Side-chain swaps in a minibinder against co-chaperone protein HscB homolog

Target, co-chaperone protein HscB homolog: MDYFELYELPESFSVDEKTLKAKFYQLSKKYHPDFYANEDEAKQQEILELSTLNNKAYQTLSNPARRTEYILQLHGLLADGDKHKLAPGFLMEMMEINEALMEIEDQPAFNAIKMQIAGMDNELEKELSTAISAYETDDEATKLSQLNSIKDIYYRQKYLLRIKDTLNTFAARL

Starting minibinder: MSVYEELQALYRAGRYPEVFATSVAEAAQLAEDDLRAVRRLLRQAAASIPPDDAESRELRRRLILQSGFFPSDDDQ

Folding the sequences together gives this model.
Amino acid sequence: MDYFELYELPESFSVDEKTLKAKFYQLSKKYHPDFYANEDEAKQQEILELSTLNNKAYQTLSNPARRTEYILQLHGLLADGDKHKLAPGFLMEMMEINEALMEIEDQPAFNAIKMQIAGMDNELEKELSTAISAYETDDEATKLSQLNSIKDIYYRQKYLLRIKDTLNTFAARL
Amino acid sequence: MSVYEELQALYRAGRYPEVFATSVAEAAQLAEDDLRAVRRLLRQAAASIPPDDAESRELRRRLILQSGFFPSDDDQ
């Protein structure tokens, strides 16, 4: 049973947050261990597993990045041993930003790089929205191609997150 | 095989240009628990290259620069 099945929702990259919260609270009440204290051990273990599954489902589906990752995992696109090759132009851009971070000497230079990274984030979010829309409207024959596009955007977003973590380290030193 | 295990194998084989290239290309696929170990491995790779010519000095510089992309033990 996957998380969308647990919540009786269709698989989607876009989910309504109020709907997720309602499903989470419904199942949190339904599977609360205190209501099963007088049941046998097999029943108590079943309820613990369902309560744990509900928490995992909410933590994953309520976060857009984790939801995207989860859907890719459901389709077998993030299996162990699979390698994703990022475009050489993207990798060159990431190396240039990393070198610029190592050379920051003042607050204006830091702010310029921060704005550049924010612009790249915004463009990646636009690309993701376009790819998701295409996936949700395409024929079954092309859905795998769109999932691979979403996977590429996902890895570019993860790379940029690493750079943002590095940027925050340098901010602490200015 | 994880990205970190791949980097270790390349390092043990003395394939230092590939250690650098892989650390750049697959940075997003590294597990969070491996990031500090990758930083140490990149610095060890740089230290293993004699600075005998311009190409070797440049590779050493790139490995050191790339290591700065990853958290050190002092960032805890």
């Amino acid at each position: 049973m996957d998380y969308f099945e647990l919540y009786e929702l269709p698989e989607s990259f876009s989910v309504d947050e109020k709907t997720l919260k309602a499903k989470f609270y419904q199942l949190s009440k339904k599977y609360h261990p205190d209501f099963y204290a007088n049941e046998d051990e097999a029943k108590q273990q079943e309820i613990l597993e369902l309560s744990t599954l509900n928490n995992k489902a909410y933590q994953t589906l309520s976060n857009p990045a984790r939801r995207t990752e989860y859907i890719l995992q459901l389709h077998g696109l993030l299996a162990d041993g699979d390698k994703h090759k990022l475009a050489p132009g993207f990798l060159m851009e990431m190396m240039e930003i990393n070198e610029a971070l190592m050379e920051i000497e003042d607050q204006p230079a830091f702010n310029a790089i921060k704005m550049q990274i924010a612009g790249m984030d915004n463009e990646l979010e636009k690309e993701l929205s376009t790819a998701i829309s295409a996936y949700e409207t395409d024929d079954e024959a092309t859905k795998l191609s769109q999932l691979n596009s979403i996977k590429d955007i996902y890895y570019r977003q993860k790379y940029l997150l690493r750079i943002k973590d590095t940027l925050n380290t340098f901010a602490a030193r200015l | 095989m994880s990205v970190y295990e791949e980097l270790q194998a390349l390092y043990r084989a003395g394939r230092y240009p590939e250690v650098f290239a892989t650390s750049v290309a697959e940075a997003a696929q590294l597990a969070e628990d491996d990031l500090r170990a990758v930083r140490r491995l990149l610095r060890q790779a740089a230290a293993s290259i004699p600075p005998d010519d311009a190409e070797s000095r440049e590779l050493r510089r790139r490995l050191i620069l790339q290591s700065g992309f990853f958290p050190s033990d002092d960032d805890q």

All structures and binding outcomes here are computed predictions, not measurements.

1. The first mutant changes alanine 28 to aspartate in the binder's second helix, and predicted affinity falls far below that of the starting design. Ala28 rests against target Lys158 and Tyr159, with a hydrogen bond from its backbone to Lys158. An acid beside a lysine might look attractive, but the Asp28 mutant cannot be placed reliably on the target. A plausible reason is that this snug spot leaves a carboxylate too little room and water. The starting design remains the current lead.

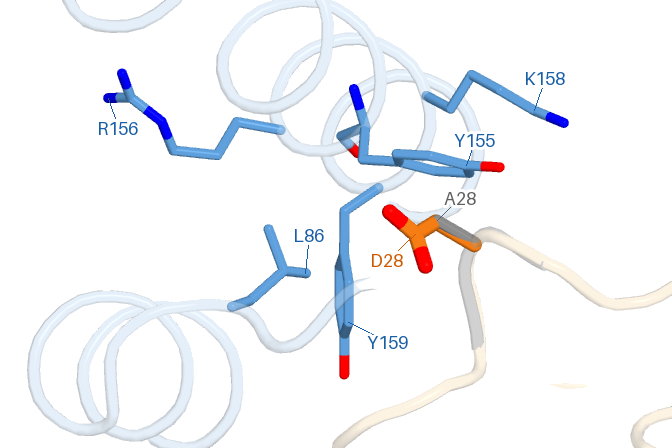
Alanine 28 to aspartate, overlaid on the earlier pose, with the old side chain in gray, the new one in orange, and target residues including Lys158 and Tyr159 in blue. Throughout, dashed lines are the polar contacts of just the one model drawn; the discussion ignores those that don't recur across predictions.

2. Swapping leucine 65 to isoleucine in the binder's fourth helix leaves predicted affinity about where it was. Leu65 lies against target Glu99 and Met102, whereas Ile65, which branches closer to the backbone, keeps only Glu99. The Met102 contact therefore seems to add little here. The lead keeps Leu65.

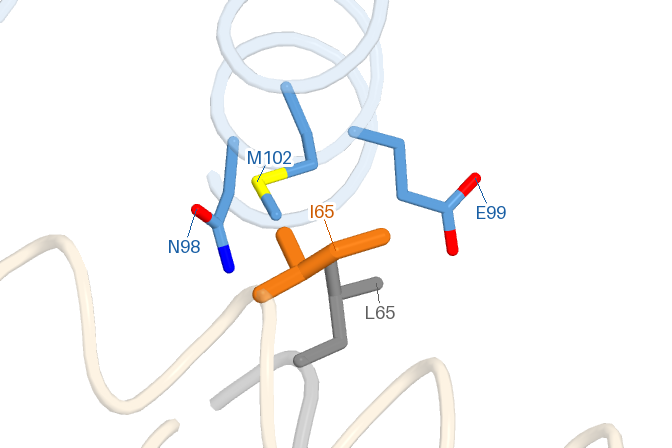
Leucine 65 to isoleucine, beside target Asn98, Glu99 and Met102.

3. In the binder's first helix, glutamate 6 to arginine gives a predicted loss. Glu6 forms a salt bridge with target Lys83, and with arginine there no dependable binding arrangement emerges. The swap replaces an attractive pair with two positive charges, which probably accounts for the drop. Glu6 stays.

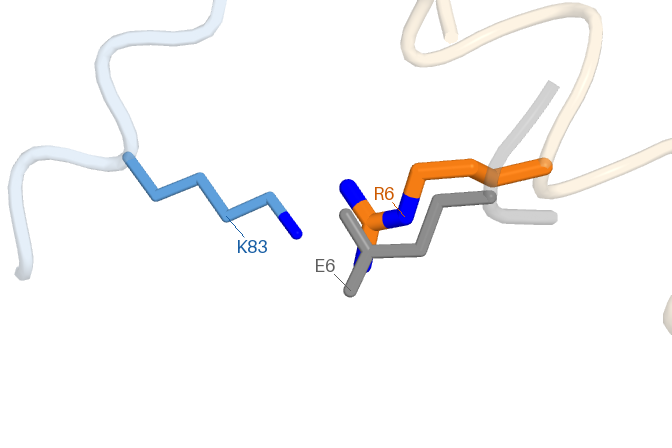
Glutamate 6 to arginine, shown with target Lys83.

4. With alanine 27 to phenylalanine in the binder's second helix, predicted affinity rises sharply. Ala27 touches only target Tyr159, while Phe27 lies against both Tyr159 and Arg162 and hydrogen bonds to Arg162 through its backbone. An aromatic ring offers a broad face to a tyrosine ring or a flat guanidinium group, which likely suits this patch. The surrounding interface adjusts too. Binder Ala28 gains contact with target Tyr155 and a backbone hydrogen bond to Arg162, and binder Arg61 forms a salt bridge with target Glu99. In exchange, binder Glu26 loses its salt bridge to target Lys83, and binder Ala28 and Phe69 stop packing against target Lys158 and Tyr159, respectively. This mutant becomes the current lead.

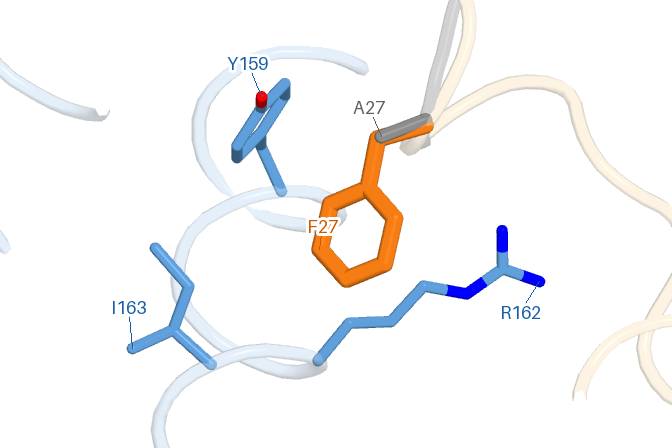
Alanine 27 to phenylalanine, with target Tyr159, Arg162 and Ile163.

5. Changing glutamine 29 to isoleucine, also in the binder's second helix, lowers predicted affinity relative to the new lead. Both side chains sit against target His84 and Tyr155, but only glutamine has an amide that can hydrogen bond to the backbone of His84. Since the packing partners are the same, that missing bond is the likeliest cause. Gln29 is retained.

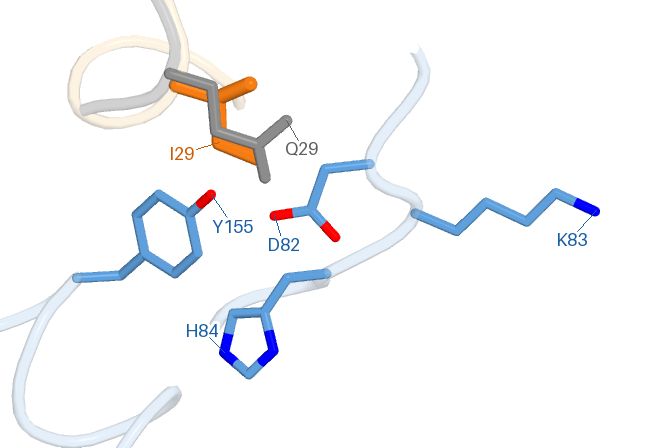
Glutamine 29 to isoleucine, near target Asp82, Lys83, His84 and Tyr155.

6. Back at binder position 27, phenylalanine 27 to leucine produces a large predicted loss. The contacts do not explain it well, because Leu27 still meets target Tyr159 and Arg162 and keeps the backbone hydrogen bond to Arg162. Elsewhere, binder Ala28 regains its packing with target Lys158, and binder Phe69 loses touch with target Phe170. One reasonable inference is that a flat ring fits the tyrosine and arginine much better than a branched aliphatic group does. The lead keeps Phe27.

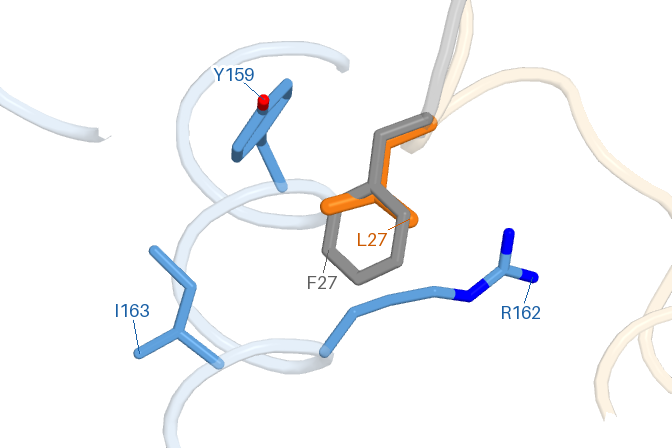
Phenylalanine 27 to leucine, alongside target Tyr159, Arg162 and Ile163.

7. The next mutant takes alanine 28 to tyrosine in the binder's second helix, and predicted affinity falls steeply. In the current lead, Ala28 nestles against target Tyr155 and Tyr159 while its backbone hydrogen bonds to Lys158 and Arg162. Tyr28 reaches further, touching target Leu86, Tyr155, Lys158 and Tyr159 and bonding to the backbone of His84. However, the bonds from its own backbone disappear, and binder Gln29 loses its hydrogen bond to target His84 along with its packing against His84 and Tyr155. The big ring appears to crowd out a useful neighbor. Taken with the aspartate result, this suggests that the position needs a small side chain, and Ala28 stays.

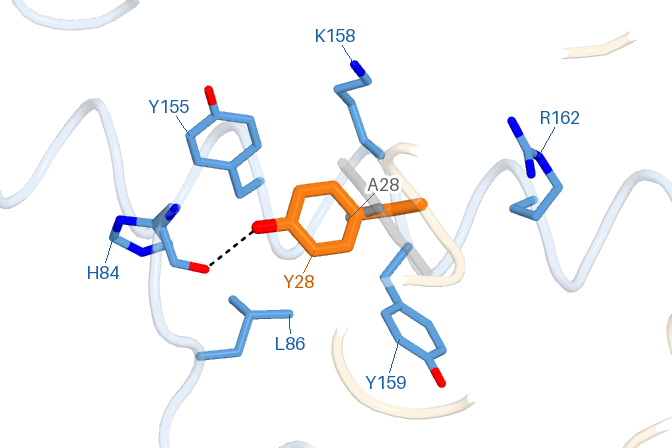
Alanine 28 to tyrosine, among target His84, Leu86, Tyr155, Lys158, Tyr159 and Arg162.

8. Swapping glutamate 32 to valine in the binder's third helix brings a heavy predicted loss. Glu32 makes a salt bridge with target Arg162 in the current lead, and the valine mutant has no trustworthy docked position. Valine cannot pair with the arginine, and that pairing may help hold Arg162 where the binder's second helix can use it. The swap is dropped.

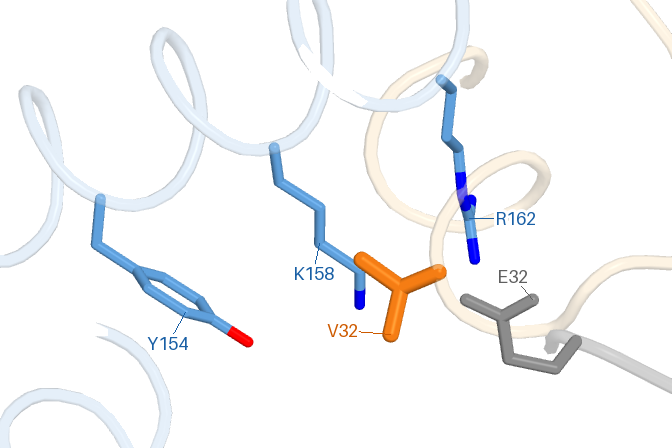
Glutamate 32 to valine, superimposed on the earlier pose, with target Tyr154, Lys158 and Arg162.

9. Valine 24 to methionine, in the binder's second helix, makes no appreciable difference to predicted affinity. Val24 contacts target Met95 and hydrogen bonds through its backbone to Tyr159, and the longer Met24 does both while also reaching Leu91. Further away, binder Phe69 trades its contact with target Phe170 for a backbone hydrogen bond to Thr166, and binder Asp75 picks up target Thr169 and a salt bridge with Arg173. These additions bring no net benefit, so the lead keeps Val24.

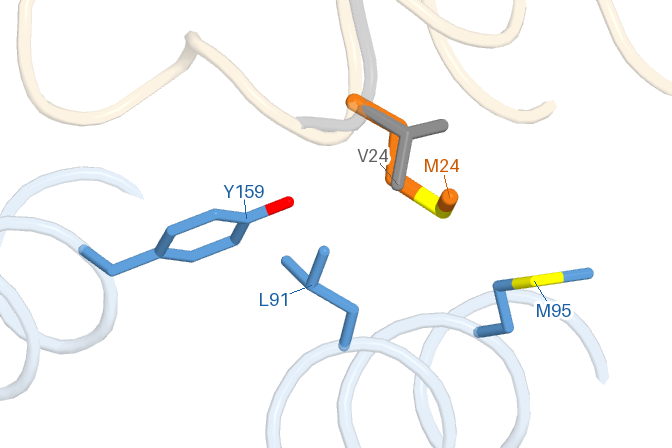
Valine 24 to methionine, next to target Leu91, Met95 and Tyr159.

10. One turn earlier in that binder helix, phenylalanine 20 to serine makes predicted affinity fall a long way. In the starting design Phe20 leans on target Met95, a favorable type of pairing between an aromatic ring and a sulfur-containing side chain. The serine mutant yields no convincing complex. A small polar residue probably leaves that surface uncovered, and it may also weaken the binder's own fold. Phe20 is kept.

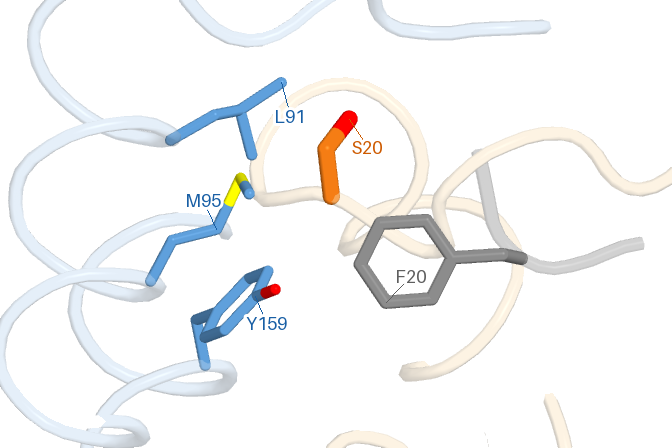
Phenylalanine 20 to serine, laid over the earlier pose, with target Leu91, Met95 and Tyr159.

11. In the binder's third helix, glutamate 32 to isoleucine results in a large predicted loss. The salt bridge to target Arg162 gives way to a glancing contact. Binder Ala28 also loses its backbone hydrogen bond to that arginine, although it gains packing against target Lys158. Valine and isoleucine both remove the charge and both fare badly, which points to the acid as the important feature, though their lower helix propensity could contribute. Glu32 remains.

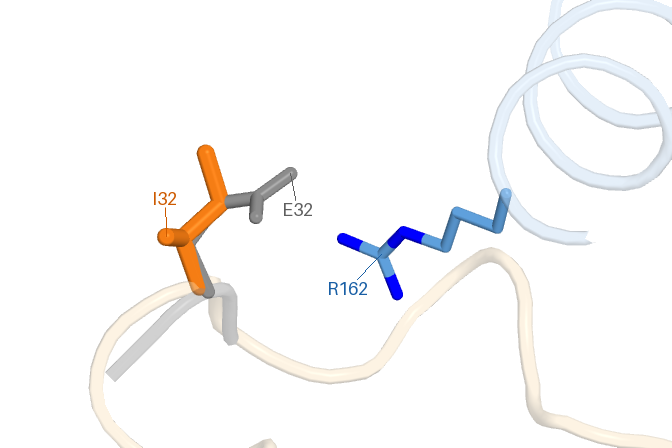
Glutamate 32 to isoleucine, shown with target Arg162.

12. Changing phenylalanine 69 to leucine in the binder's fourth helix gives a predicted gain. In the current lead, Phe69 touches target Ile97, Asn98, Leu101, Ile163 and Phe170. Leu69 has a smaller footprint, resting against Asn98 and Thr166 with a backbone hydrogen bond to Thr166. The smaller side chain may let the helix settle more comfortably, but the contacts alone do not establish why, since the same bond appears in mutant 9 without a gain. This design, carrying Phe27 and Leu69, is now the current lead.

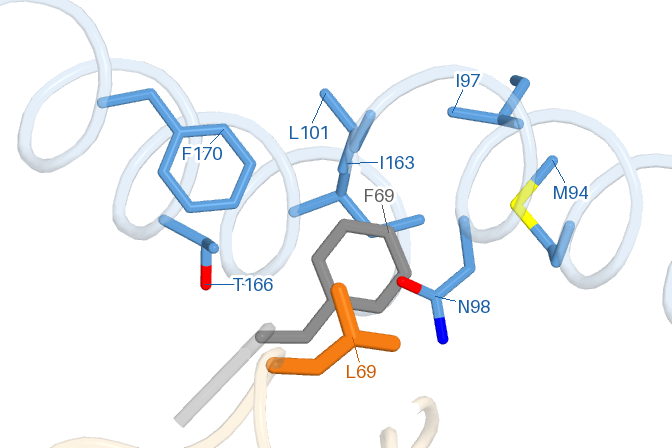
Phenylalanine 69 to leucine, with target residues including Ile97, Asn98, Leu101, Ile163, Thr166 and Phe170.

13. Leucine 30 to isoleucine, in the loop after the binder's second helix, leaves predicted affinity essentially level. Either residue hydrogen bonds to target Arg162 through its backbone, so the branching of the side chain presumably matters little. Leu30 stays in the lead.

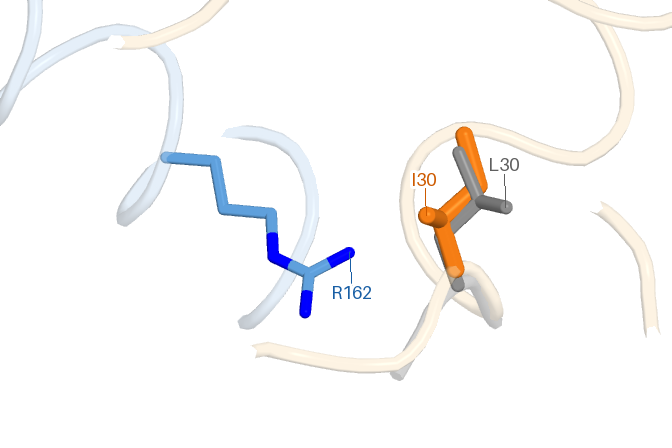
Leucine 30 to isoleucine, beside target Arg162.

14. With glycine 68 to arginine in the binder's fourth helix, predicted affinity hardly moves. Gly68 only grazes target Thr166, whereas Arg68 extends to lie against Met102. The new charge finds no salt-bridge partner on the target, and the cost of ordering a long, flexible chain may cancel the added packing. The swap is not carried forward.

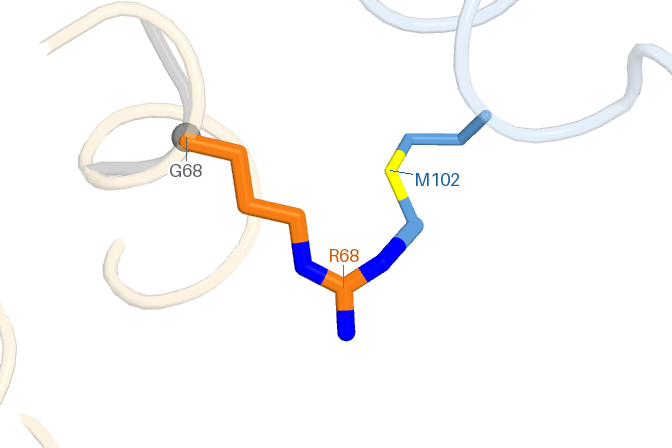
Glycine 68 to arginine, near target Met102.

15. Swapping alanine 25 to glutamine in the binder's second helix yields neither a clear predicted gain nor a loss. Ala25 makes only faint contact with target Leu86 and Leu91. Gln25 sits against Lys85, Leu86 and Leu91 and hydrogen bonds to the backbone of Leu86. That looks like an improvement, but an amide must give up bonds to water to make such contacts, and the exchange may be roughly even. Ala25 is retained.

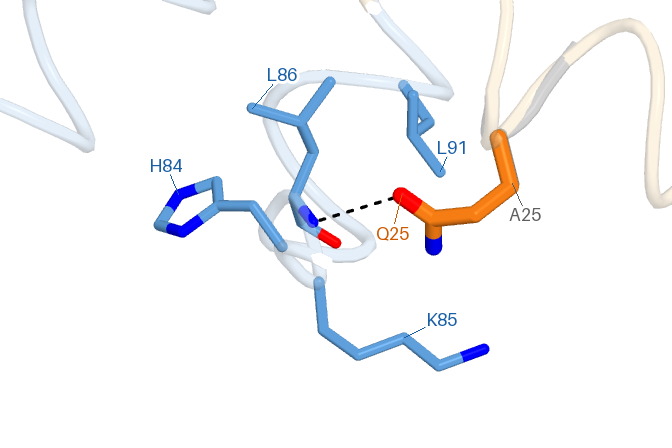
Alanine 25 to glutamine, alongside target His84, Lys85, Leu86 and Leu91.

16. Phenylalanine 27 to lysine, in the same binder helix, causes a steep fall in predicted affinity. Where Phe27 covers target Tyr159 and Arg162 and bonds to the arginine through its backbone, the lysine mutant settles into no credible arrangement. Losing the ring may be enough to explain this, as the leucine mutant suggests, and a positive charge beside Arg162 probably adds repulsion. Phe27 stays.

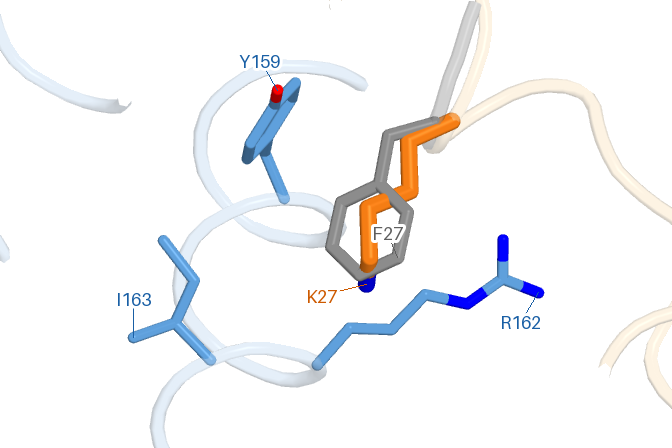
Phenylalanine 27 to lysine, placed on the earlier pose, with target Tyr159, Arg162 and Ile163.

The best design overall is mutant 12, which combines alanine 27 to phenylalanine with phenylalanine 69 to leucine. Its predicted affinity is far above that of the starting design, and its interface is modelled with confidence.

Final minibinder: MSVYEELQALYRAGRYPEVFATSVAEFAQLAEDDLRAVRRLLRQAAASIPPDDAESRELRRRLILQSGLFPSDDDQ

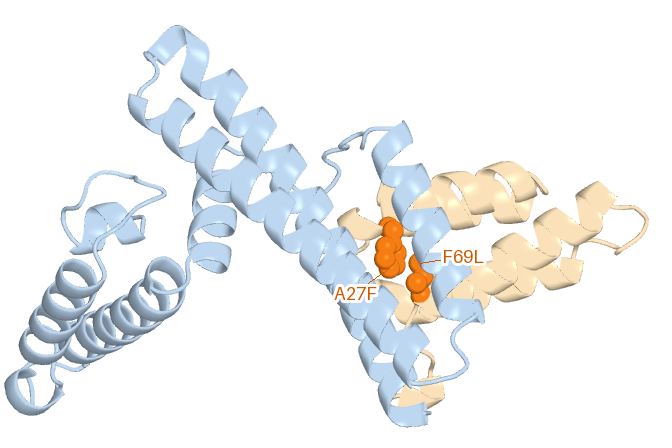
The whole final complex, with the target in pale blue, the binder in pale orange, and the changed binder side chains Phe27 and Leu69 as orange spheres.

The predictions favor a binder built around target Tyr159 and Arg162. That means an aromatic ring at binder position 27, a small alanine at 28 and an acid at 32, with the backbone of residues 27, 28 and 30 hydrogen bonding to the arginine. On one flank, they favor binder Gln29 for its bond to the backbone of target His84, and binder Glu6 opposite target Lys83. Toward target Met95, they prefer phenylalanine to serine at binder position 20 and accept valine or methionine at 24. In the binder's fourth helix, leucine does better than phenylalanine at 69, next to target Asn98 and Thr166.

The swaps to avoid, according to the same predictions, are a positive charge at binder position 6 or 27, leucine in place of the ring at 27, a bulky or acidic residue at 28, and branched hydrophobic replacements for the polar side chains at 29 and 32. Conservative swaps at 30 and 65 are tolerated, while longer side chains at 24, 25 and 68 add contacts without raising predicted affinity.